How can a small helical binder get a grip on a site made mostly of loops, where greasy side chains sit alongside lysines and exposed backbone groups? That was the problem posed by this bacterial DUF2141 domain-containing protein. Covering nonpolar surface is generally favorable, but any polar group buried in the process needs a partner to replace its water.

Target sequence: MKRSLLMRNIAFGLLFTLIGFSYSFRIPSKKGNHSLSVNVESLRNSEGHVMFVLYNTQDALPDKELNKYFKKNRGAITEGSSTATFHQLVPGEYAVSIFHDENNDGEIEKGLFLPKEGLGFSNFQSISPTNKPSFDKASFKLTEDTTIQVKMIYFK

Starting minibinder, 64 residues: DEEEERERYFLKKIAEAKEIEEKYGPGAAGKVLEENEEPLEAWLALFLSEEQIERFIKYLKERQ

The two are predicted to dock like this:
């Protein structure tokens, strides 16, 4: 009686383990399978690199301190152009910001009142007091592998 | 809160303008407006409300 109860409990525990293990294999292996490629053209020079910053959170933009992003990538500059790709994205809403990090310090360099380096946001051709960056304005739905173009805006 | 952050940034910009004029003389901060008013407004839009931008631009114009 004791041996059969012990064998029954061991077998039951093994069955739960196998079922849970199978679920874990299926669920994690099917997360995030889309890519987003971001292109930038007409950069004013090829110094440094372009930082590509990906957001998936409402209220994250303009992200003044660069601490609200989901992912970021660097893109080398070739003939005034740069590209970066974000992999393994789940379907959802995303926004992109870019900046031209001419001195490779990962920060927007500032001069007198105006930055020396460019920046841009997805879906923005210009920035003004009446056209301010926000996640709602910059966002787009990602439902498949996608390539977008973002304009670099220079203030000087 | 976001309004407090905007007010801090506004006061910071005023202080920067005063430091520039202290270092380079009266009117030095206002010279940015000669060819840069629209770009400056666009840059400030990342940080300030429309009302604060108008106040800062007015401040600079008064010092030209």
């Amino acid at each position: 009686m004791k041996r059969s109860l012990l064998m029954r409990n061991i077998a039951f525990g093994l069955l739960f383990t196998l079922i849970g293990f199978s679920y874990s294999f299926r669920i994690p292996s099917k997360k995030g399978n889309h890519s987003l490629s971001v292109n930038v053209e007409s950069l004013r020079n090829s110094e440094g690199h372009v930082m590509f910053v990906l957001y998936n959170t409402q209220d994250a933009l303009p992200d003044k301190e660069l601490n609200k992003y989901f992912k970021k990538n660097r893109g080398a500059i070739t003939e005034g152009s740069s590209t970066a790709t974000f992999h393994q994205l789940v379907p959802g809403e995303y926004a992109v910001s870019i900046f031209h990090d001419e001195n490779n310090d990962g920060e927007i360099e500032k001069g007198l009142f105006l930055p020396k380096e460019g920046l841009g946001f997805s879906n923005f051709q210009s920035i003004s007091p009446t056209n301010k960056p926000s996640f709602d304005k910059a966002s787009f739905k990602l439902t498949e592998d996608t390539t977008i173009q973002v304009k670099m805006i220079y203030f000087k | 809160d976001e309004e407090e952050e905007r007010e801090r940034y506004f006061l910071k910009k005023i202080a920067e303008a005063k430091e520039i004029e202290e270092k380079y003389g009266p009117g030095a901060a206002g010279k940015v407006l000669e060819e840069n008013e629209e770009p400056l407004e666009a840059w400030l839009a990342l940080f300030l409300s429309e009302e604060q931008i108008e106040r800062f631009i007015k401040y600079l114009k008064e010092r030209q």

The structures here were computed, and every gain or loss in binding was a prediction rather than a measurement.

In the starting model, binder residues A17, I20, A29, V32 and F56 gathered around target F113. The binder's third helix crossed the site, with W43 hydrogen bonding to the backbone of target F113 and L46 lying against target L119, F121, I127 and P133. Each trial altered the best design so far, and only improvements were carried forward.

Trial 1, A to D at position 45 in the third helix, gave a poorer predicted binder. The alanine had rested against target K132. An aspartate might seem a natural partner for lysine, but the variant could not be placed reliably, and the cost of partly burying a charge may have outweighed any attraction.

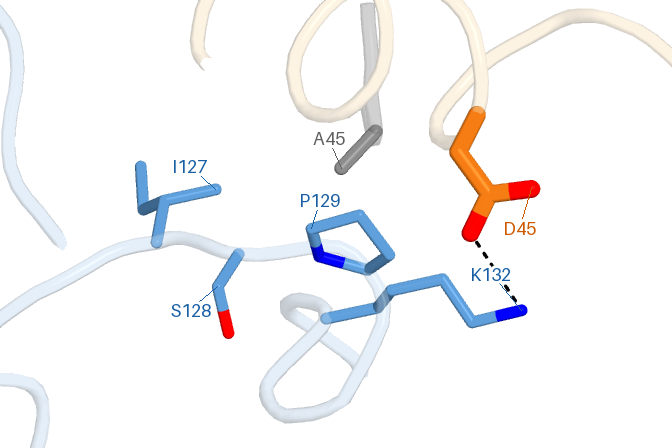
A to D at position 45 near target P129 and K132, with the old side chain gray, the new one orange and target residues blue. Here and below, any dashes link polar atoms that lie close in one sampled model; the text goes by what most predictions agree on, which may be fewer bonds.

Trial 2 combined E to D at position 41, F to Y at position 47 and F to H at position 56, and was predicted to bind far more weakly. The original residues had touched target P129, K64 and F113, respectively. With three contacts altered and no trustworthy model of the complex, no single change could be blamed.

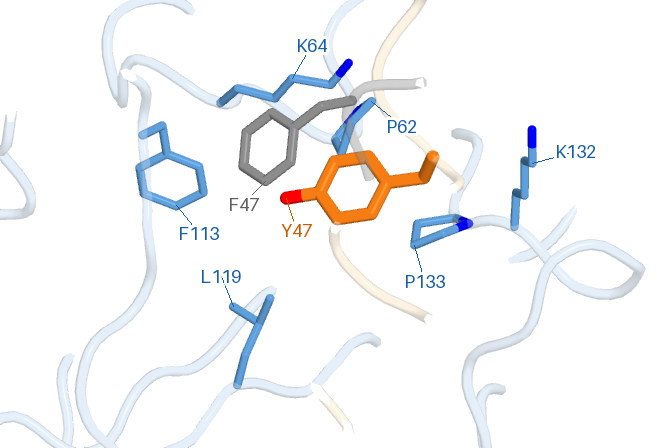
F to Y at position 47, with target residues including P62, K64 and L119.

Trial 3 made L to M at position 40 and L to V at position 60, leaving predicted binding about the same. In the third helix, methionine kept the contact with target L114 and added F113. In the fourth, the shorter valine lost a marginal touch on target F113. A small gain and a small loss may have cancelled, and neither change was kept.

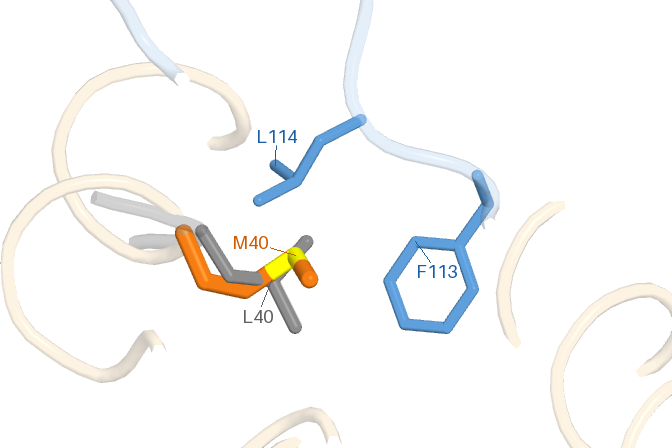
L to M at position 40 beside target F113 and L114.

Trial 4 changed F to L at position 47, and the design was predicted to bind more weakly. This third-helix ring had lain against target K64, while the leucine variant's placement was uncertain. A broad aromatic face may support lysine's long side chain better than a branched aliphatic group does.

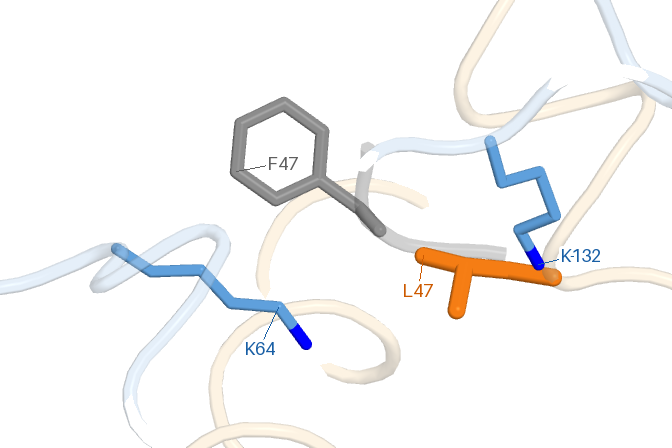
F to L at position 47 near target K64 and K132, with the variant overlaid on the earlier design's pose.

Trial 5 paired P to G at position 39 with E to K at position 41 and produced a better predicted binder. Near the start of the third helix, glycine only grazed target L114 and F155, where proline had packed against F155, and lysine maintained the contact with target P129. Binder N36 gained a hydrogen bond to the backbone of target F155 and ceded its contact with target L114 to binder V32, while binder W43 left target L119. Removing the rigid proline may have let this region resettle, but its effect was not separated from the charge reversal. Both changes were kept.

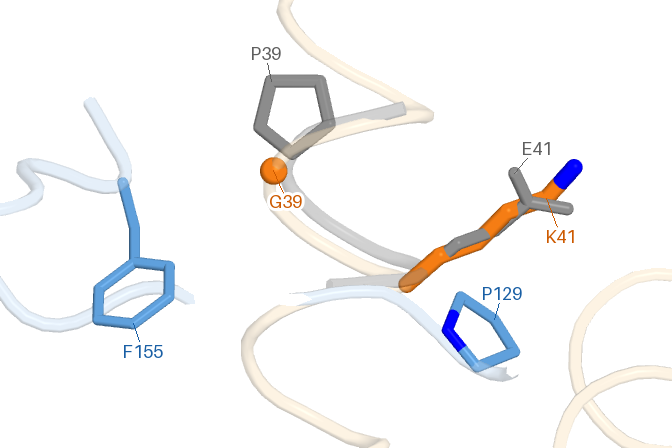
P to G at position 39 and E to K at position 41, with target P129 and F155.

Trial 6, G to W at position 39 with A to F at position 42, yielded a much poorer predicted binder. The alanine had fitted against target I127 and F155, with the glycine skimming the surface nearby. No dependable pose emerged, plausibly because two large rings crowded a place where the helix ran close to the target.

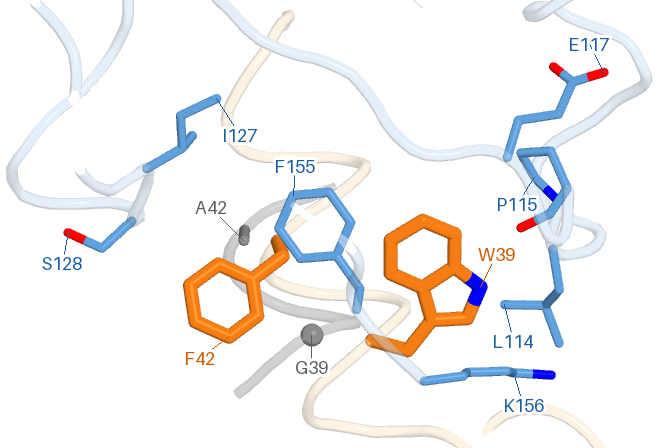
G to W at position 39 and A to F at position 42, with target residues including L114, I127 and F155.

Trial 7 tried F to K at position 47, which weakened predicted binding. The new lysine still touched target K64, but a positive charge now faced another in place of an aromatic ring. Repulsion, loss of the flat surface or both could have been responsible.

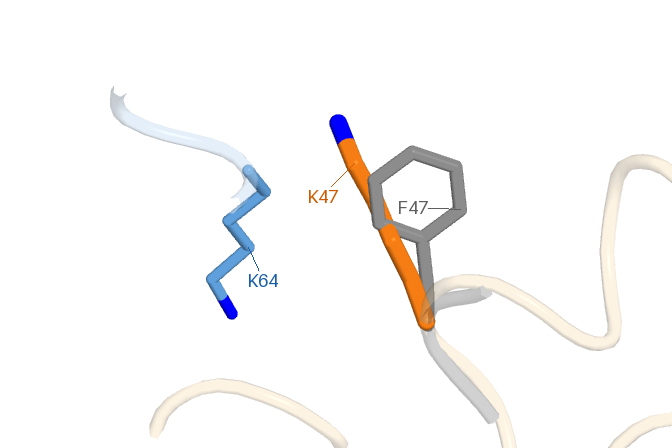
F to K at position 47 next to target K64.

Trial 8, E to I at position 16 in the first helix, was predicted to bind more weakly. Glutamate had only brushed target F113, whereas isoleucine packed against target L112, and new contacts appeared elsewhere with target I108, G111 and L114. However, binder V32 and F56 both lost target F113, and V32 also lost target L114. The additions apparently did not repay the loosening around that phenylalanine.

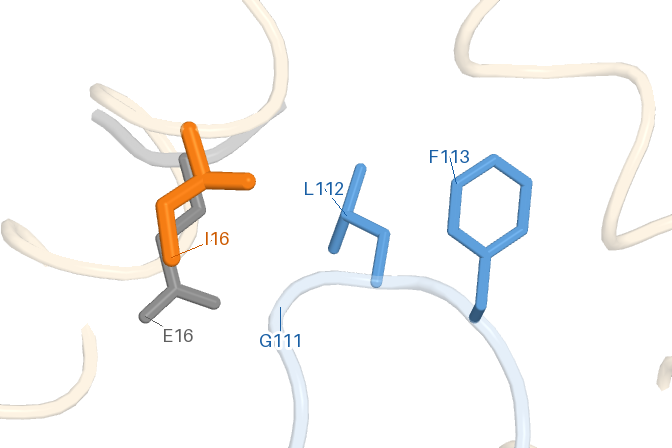
E to I at position 16 alongside target G111, L112 and F113.

Trial 9 brought together A to L at position 17, A to Y at position 28 and L to G at position 40, and predicted binding fell sharply. Binder A17 had touched target F113, binder L40 had covered target L114, and binder A28 had no consistent partner. The new complex was too uncertain to interpret, although crowding at 17 or lost packing and helix stability at 40 were reasonable suspects.

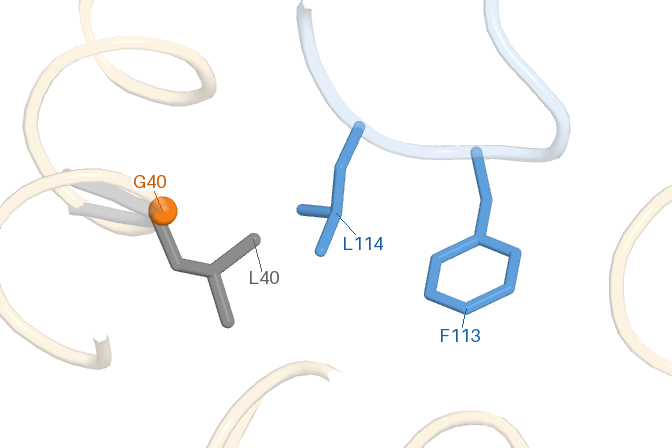
L to G at position 40, shown with target F113 and L114.

Trial 10 made K to F at position 13, I to M at position 20 and G to A at position 39, with essentially no change in predicted binding. Phenylalanine reached target G111 and L112, where lysine had merely skirted target F113. Methionine preserved the contacts with target L112 and F113, and alanine met target F155. Binder N36 lost its hydrogen bond, perhaps offsetting the extra packing, and the set was dropped.

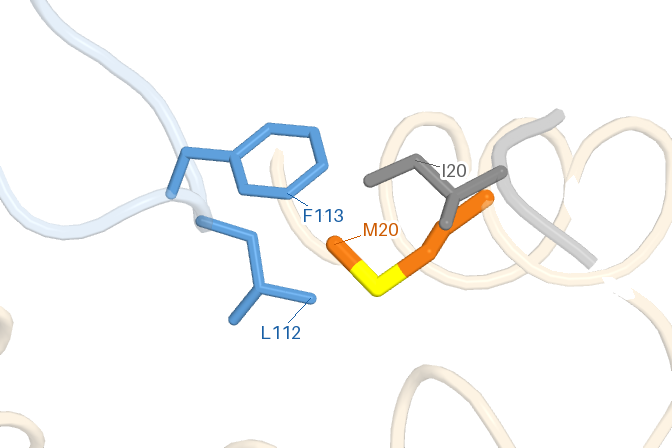
I to M at position 20 beside target L112 and F113.

Trial 11 used K to E at position 13, I to L at position 20 and G to K at position 39, giving a poorer predicted binder. Glutamate stayed marginal, leucine added target G111, and lysine lay against target F155. The binder's N36 hydrogen bond disappeared again, but that had also happened in trial 10, so the contacts did not explain the decline.

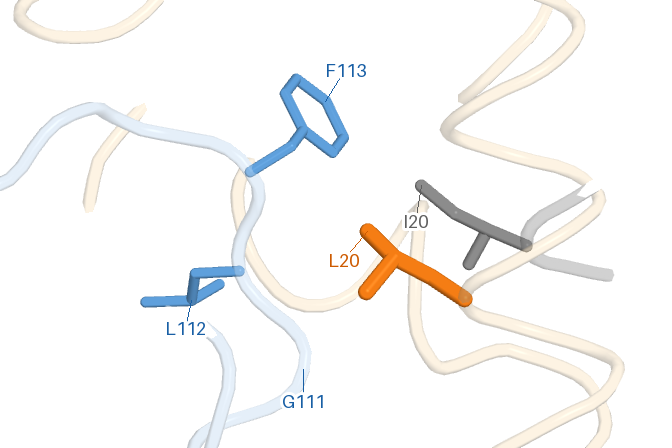
I to L at position 20 with target G111, L112 and F113.

Trial 12, E to N at position 50 in the fourth helix, was predicted to bind more tightly. In the best design so far, glutamate had made only glancing contact with target P129 and T130. Asparagine packed against target P129 and hydrogen bonded both to its backbone and to target K132. A short amide that can donate as well as accept hydrogen bonds seemed well matched to this loop, and it was carried forward.

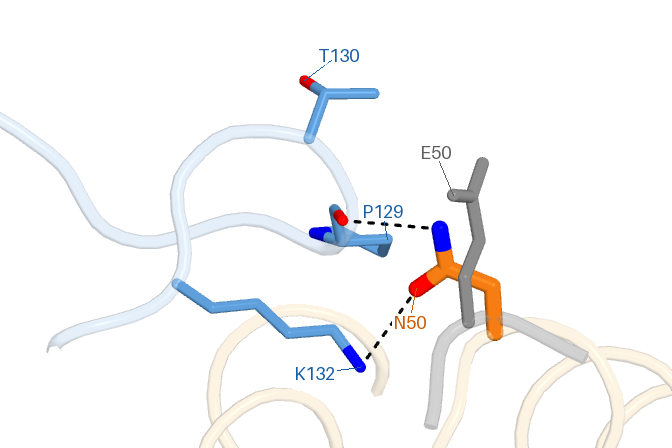
E to N at position 50 near target P129, T130 and K132.

Trial 13 tested F to Y at position 47 alone, and predicted binding held about level. Tyrosine lay against target K64 as phenylalanine had, consistent with a preference for a ring here. This also hinted that the other changes in trial 2 had driven that loss, though the surrounding sequence differed. Phenylalanine stayed.

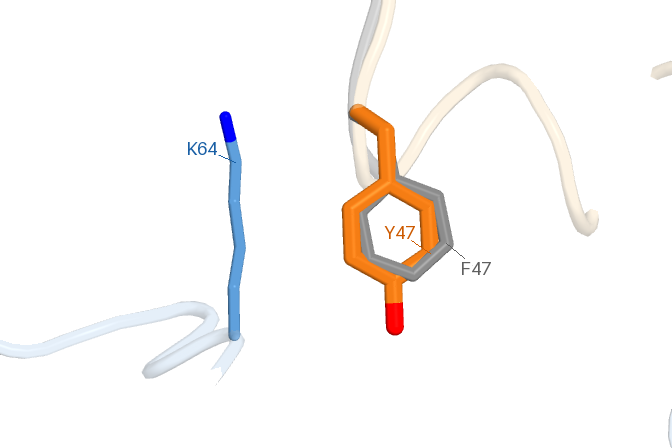
F to Y at position 47 beside target K64.

Trial 14 changed N to Y at position 36, in the loop before the third helix, and made a better predicted binder. The hydrogen bond to the backbone of target F155 gave way to packing against target L114 and K156. Covering a leucine and part of a lysine was probably worth more than a polar bond that water could replace. The tyrosine was retained.

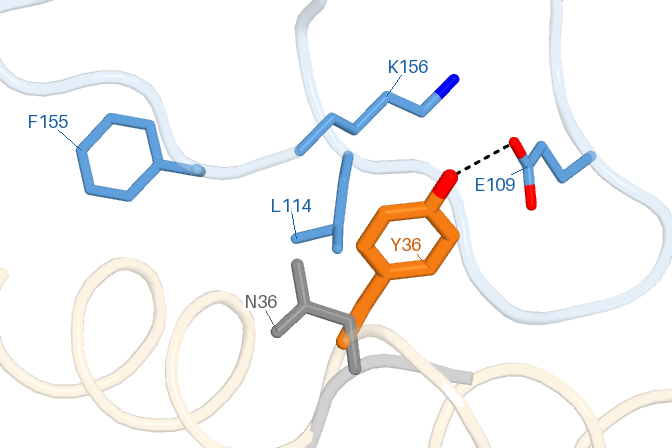
N to Y at position 36 among target E109, L114, F155 and K156.

With trial 15, K to L at position 41, the design was predicted to bind far more weakly. Lysine had leaned on target P129, and the leucine variant found no convincing placement. Since leucine would normally pack well against proline, that contact alone did not account for the loss. Lysine's reach or polar tip may have mattered.

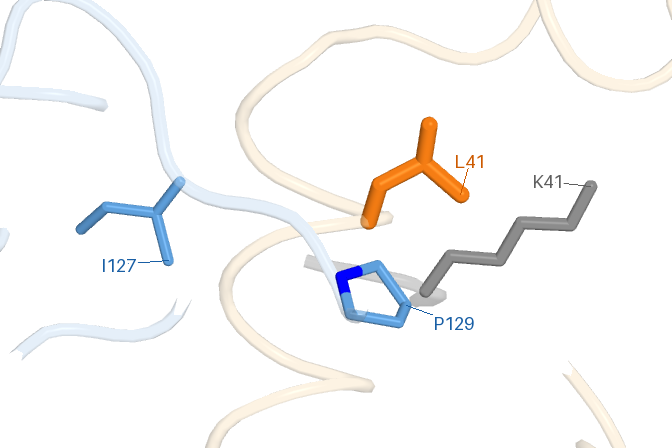
K to L at position 41 near target I127 and P129.

Trial 16, I to Y at position 20, made little difference to predicted binding. This first-helix position exchanged target L112, by then its only partner, for target F113, and binder V32 picked up target L114. It looked like an even trade, and isoleucine remained in the best design so far.

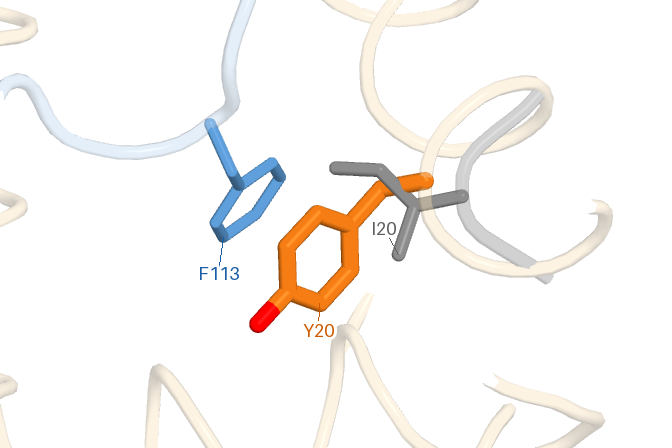
I to Y at position 20 beside target F113, with the old binder overlaid on the new pose.

Trial 17 combined Y to E at position 9, K to E at position 41 and S to R at position 49, and was a far poorer predicted binder. Of these binder residues, Y9 had lacked a stable contact, K41 had touched target P129, and S49 had just reached target K132. The variant's pose was unreliable, so its contacts offered no explanation.

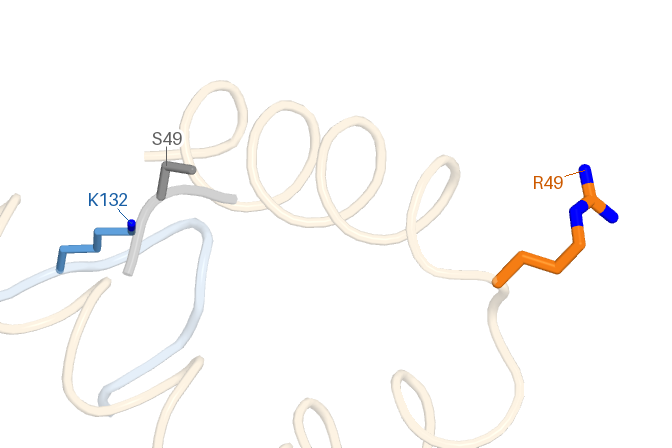
S to R at position 49 near target K132, with the variant overlaid on the earlier design's pose.

Trial 18 combined Y to E at position 9, I to Y at position 20 and S to R at position 49, and was predicted to bind more tightly. Tyrosine again shifted position 20 from target L112 to F113, and binder V32 gained target L114. The first-helix glutamate only grazed target K64, and the loop arginine, like serine, hardly met target K132. Because the tyrosine had been neutral alone, the gain belonged to the set, with no clear cause among the contacts. All three were kept. The contrast with trial 17 cast suspicion on glutamate at 41 there, although position 20 differed too.

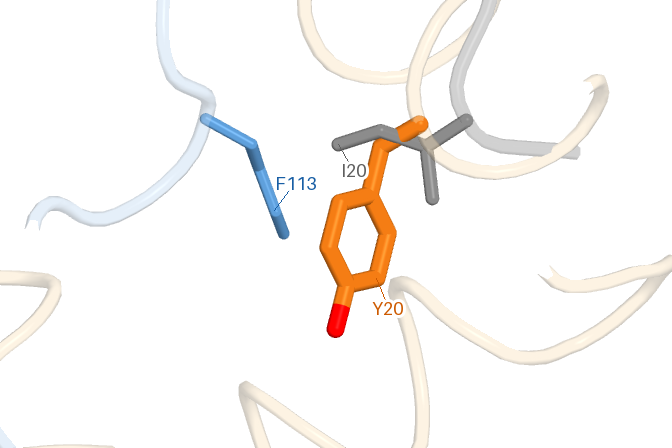
I to Y at position 20 and target F113, with the previous binder superimposed on the new pose.

The design from trial 18 was the overall best and a far better predicted binder than the start, with a confidently modelled interface. It carried the new residues E9, Y20, Y36, G39, K41, R49 and N50.

Final sequence: DEEEEREREFLKKIAEAKEYEEKYGPGAAGKVLEEYEEGLKAWLALFLRNEQIERFIKYLKERQ

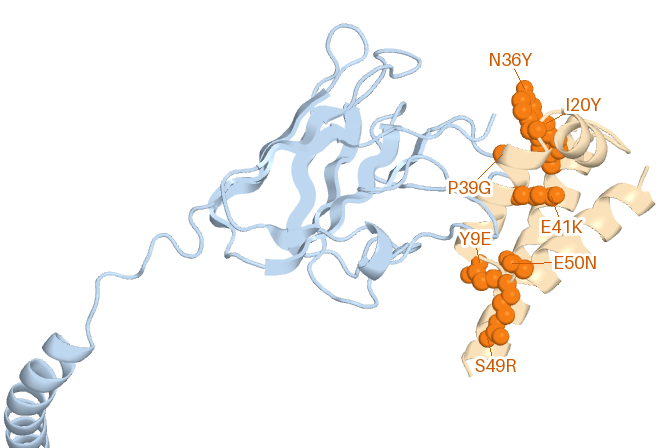
The whole final complex, with the target pale blue, the binder pale orange and side chains that differ from the start as orange spheres.

Taken together, the predictions favored a largely nonpolar pocket around target F113, built from binder A17, Y20, A29, V32, L40, F56 and L60. Binder W43 added a hydrogen bond to that residue's backbone, and binder L46 covered target F121 and P133, though neither was varied. The clearest individual gains came from an aromatic residue at binder position 36, against target L114 and K156, and a short amide at 50, bonding to target P129 and K132.

Along the binder's third helix, the predictions favored small residues at 39, 42 and 45, lysine at 41, and an aromatic ring at 47 facing target K64. They disfavored aspartate at 45, leucine at 41, leucine or lysine at 47, large rings at 39 and 42 together, and new peripheral contacts that came at the expense of the pocket around target F113.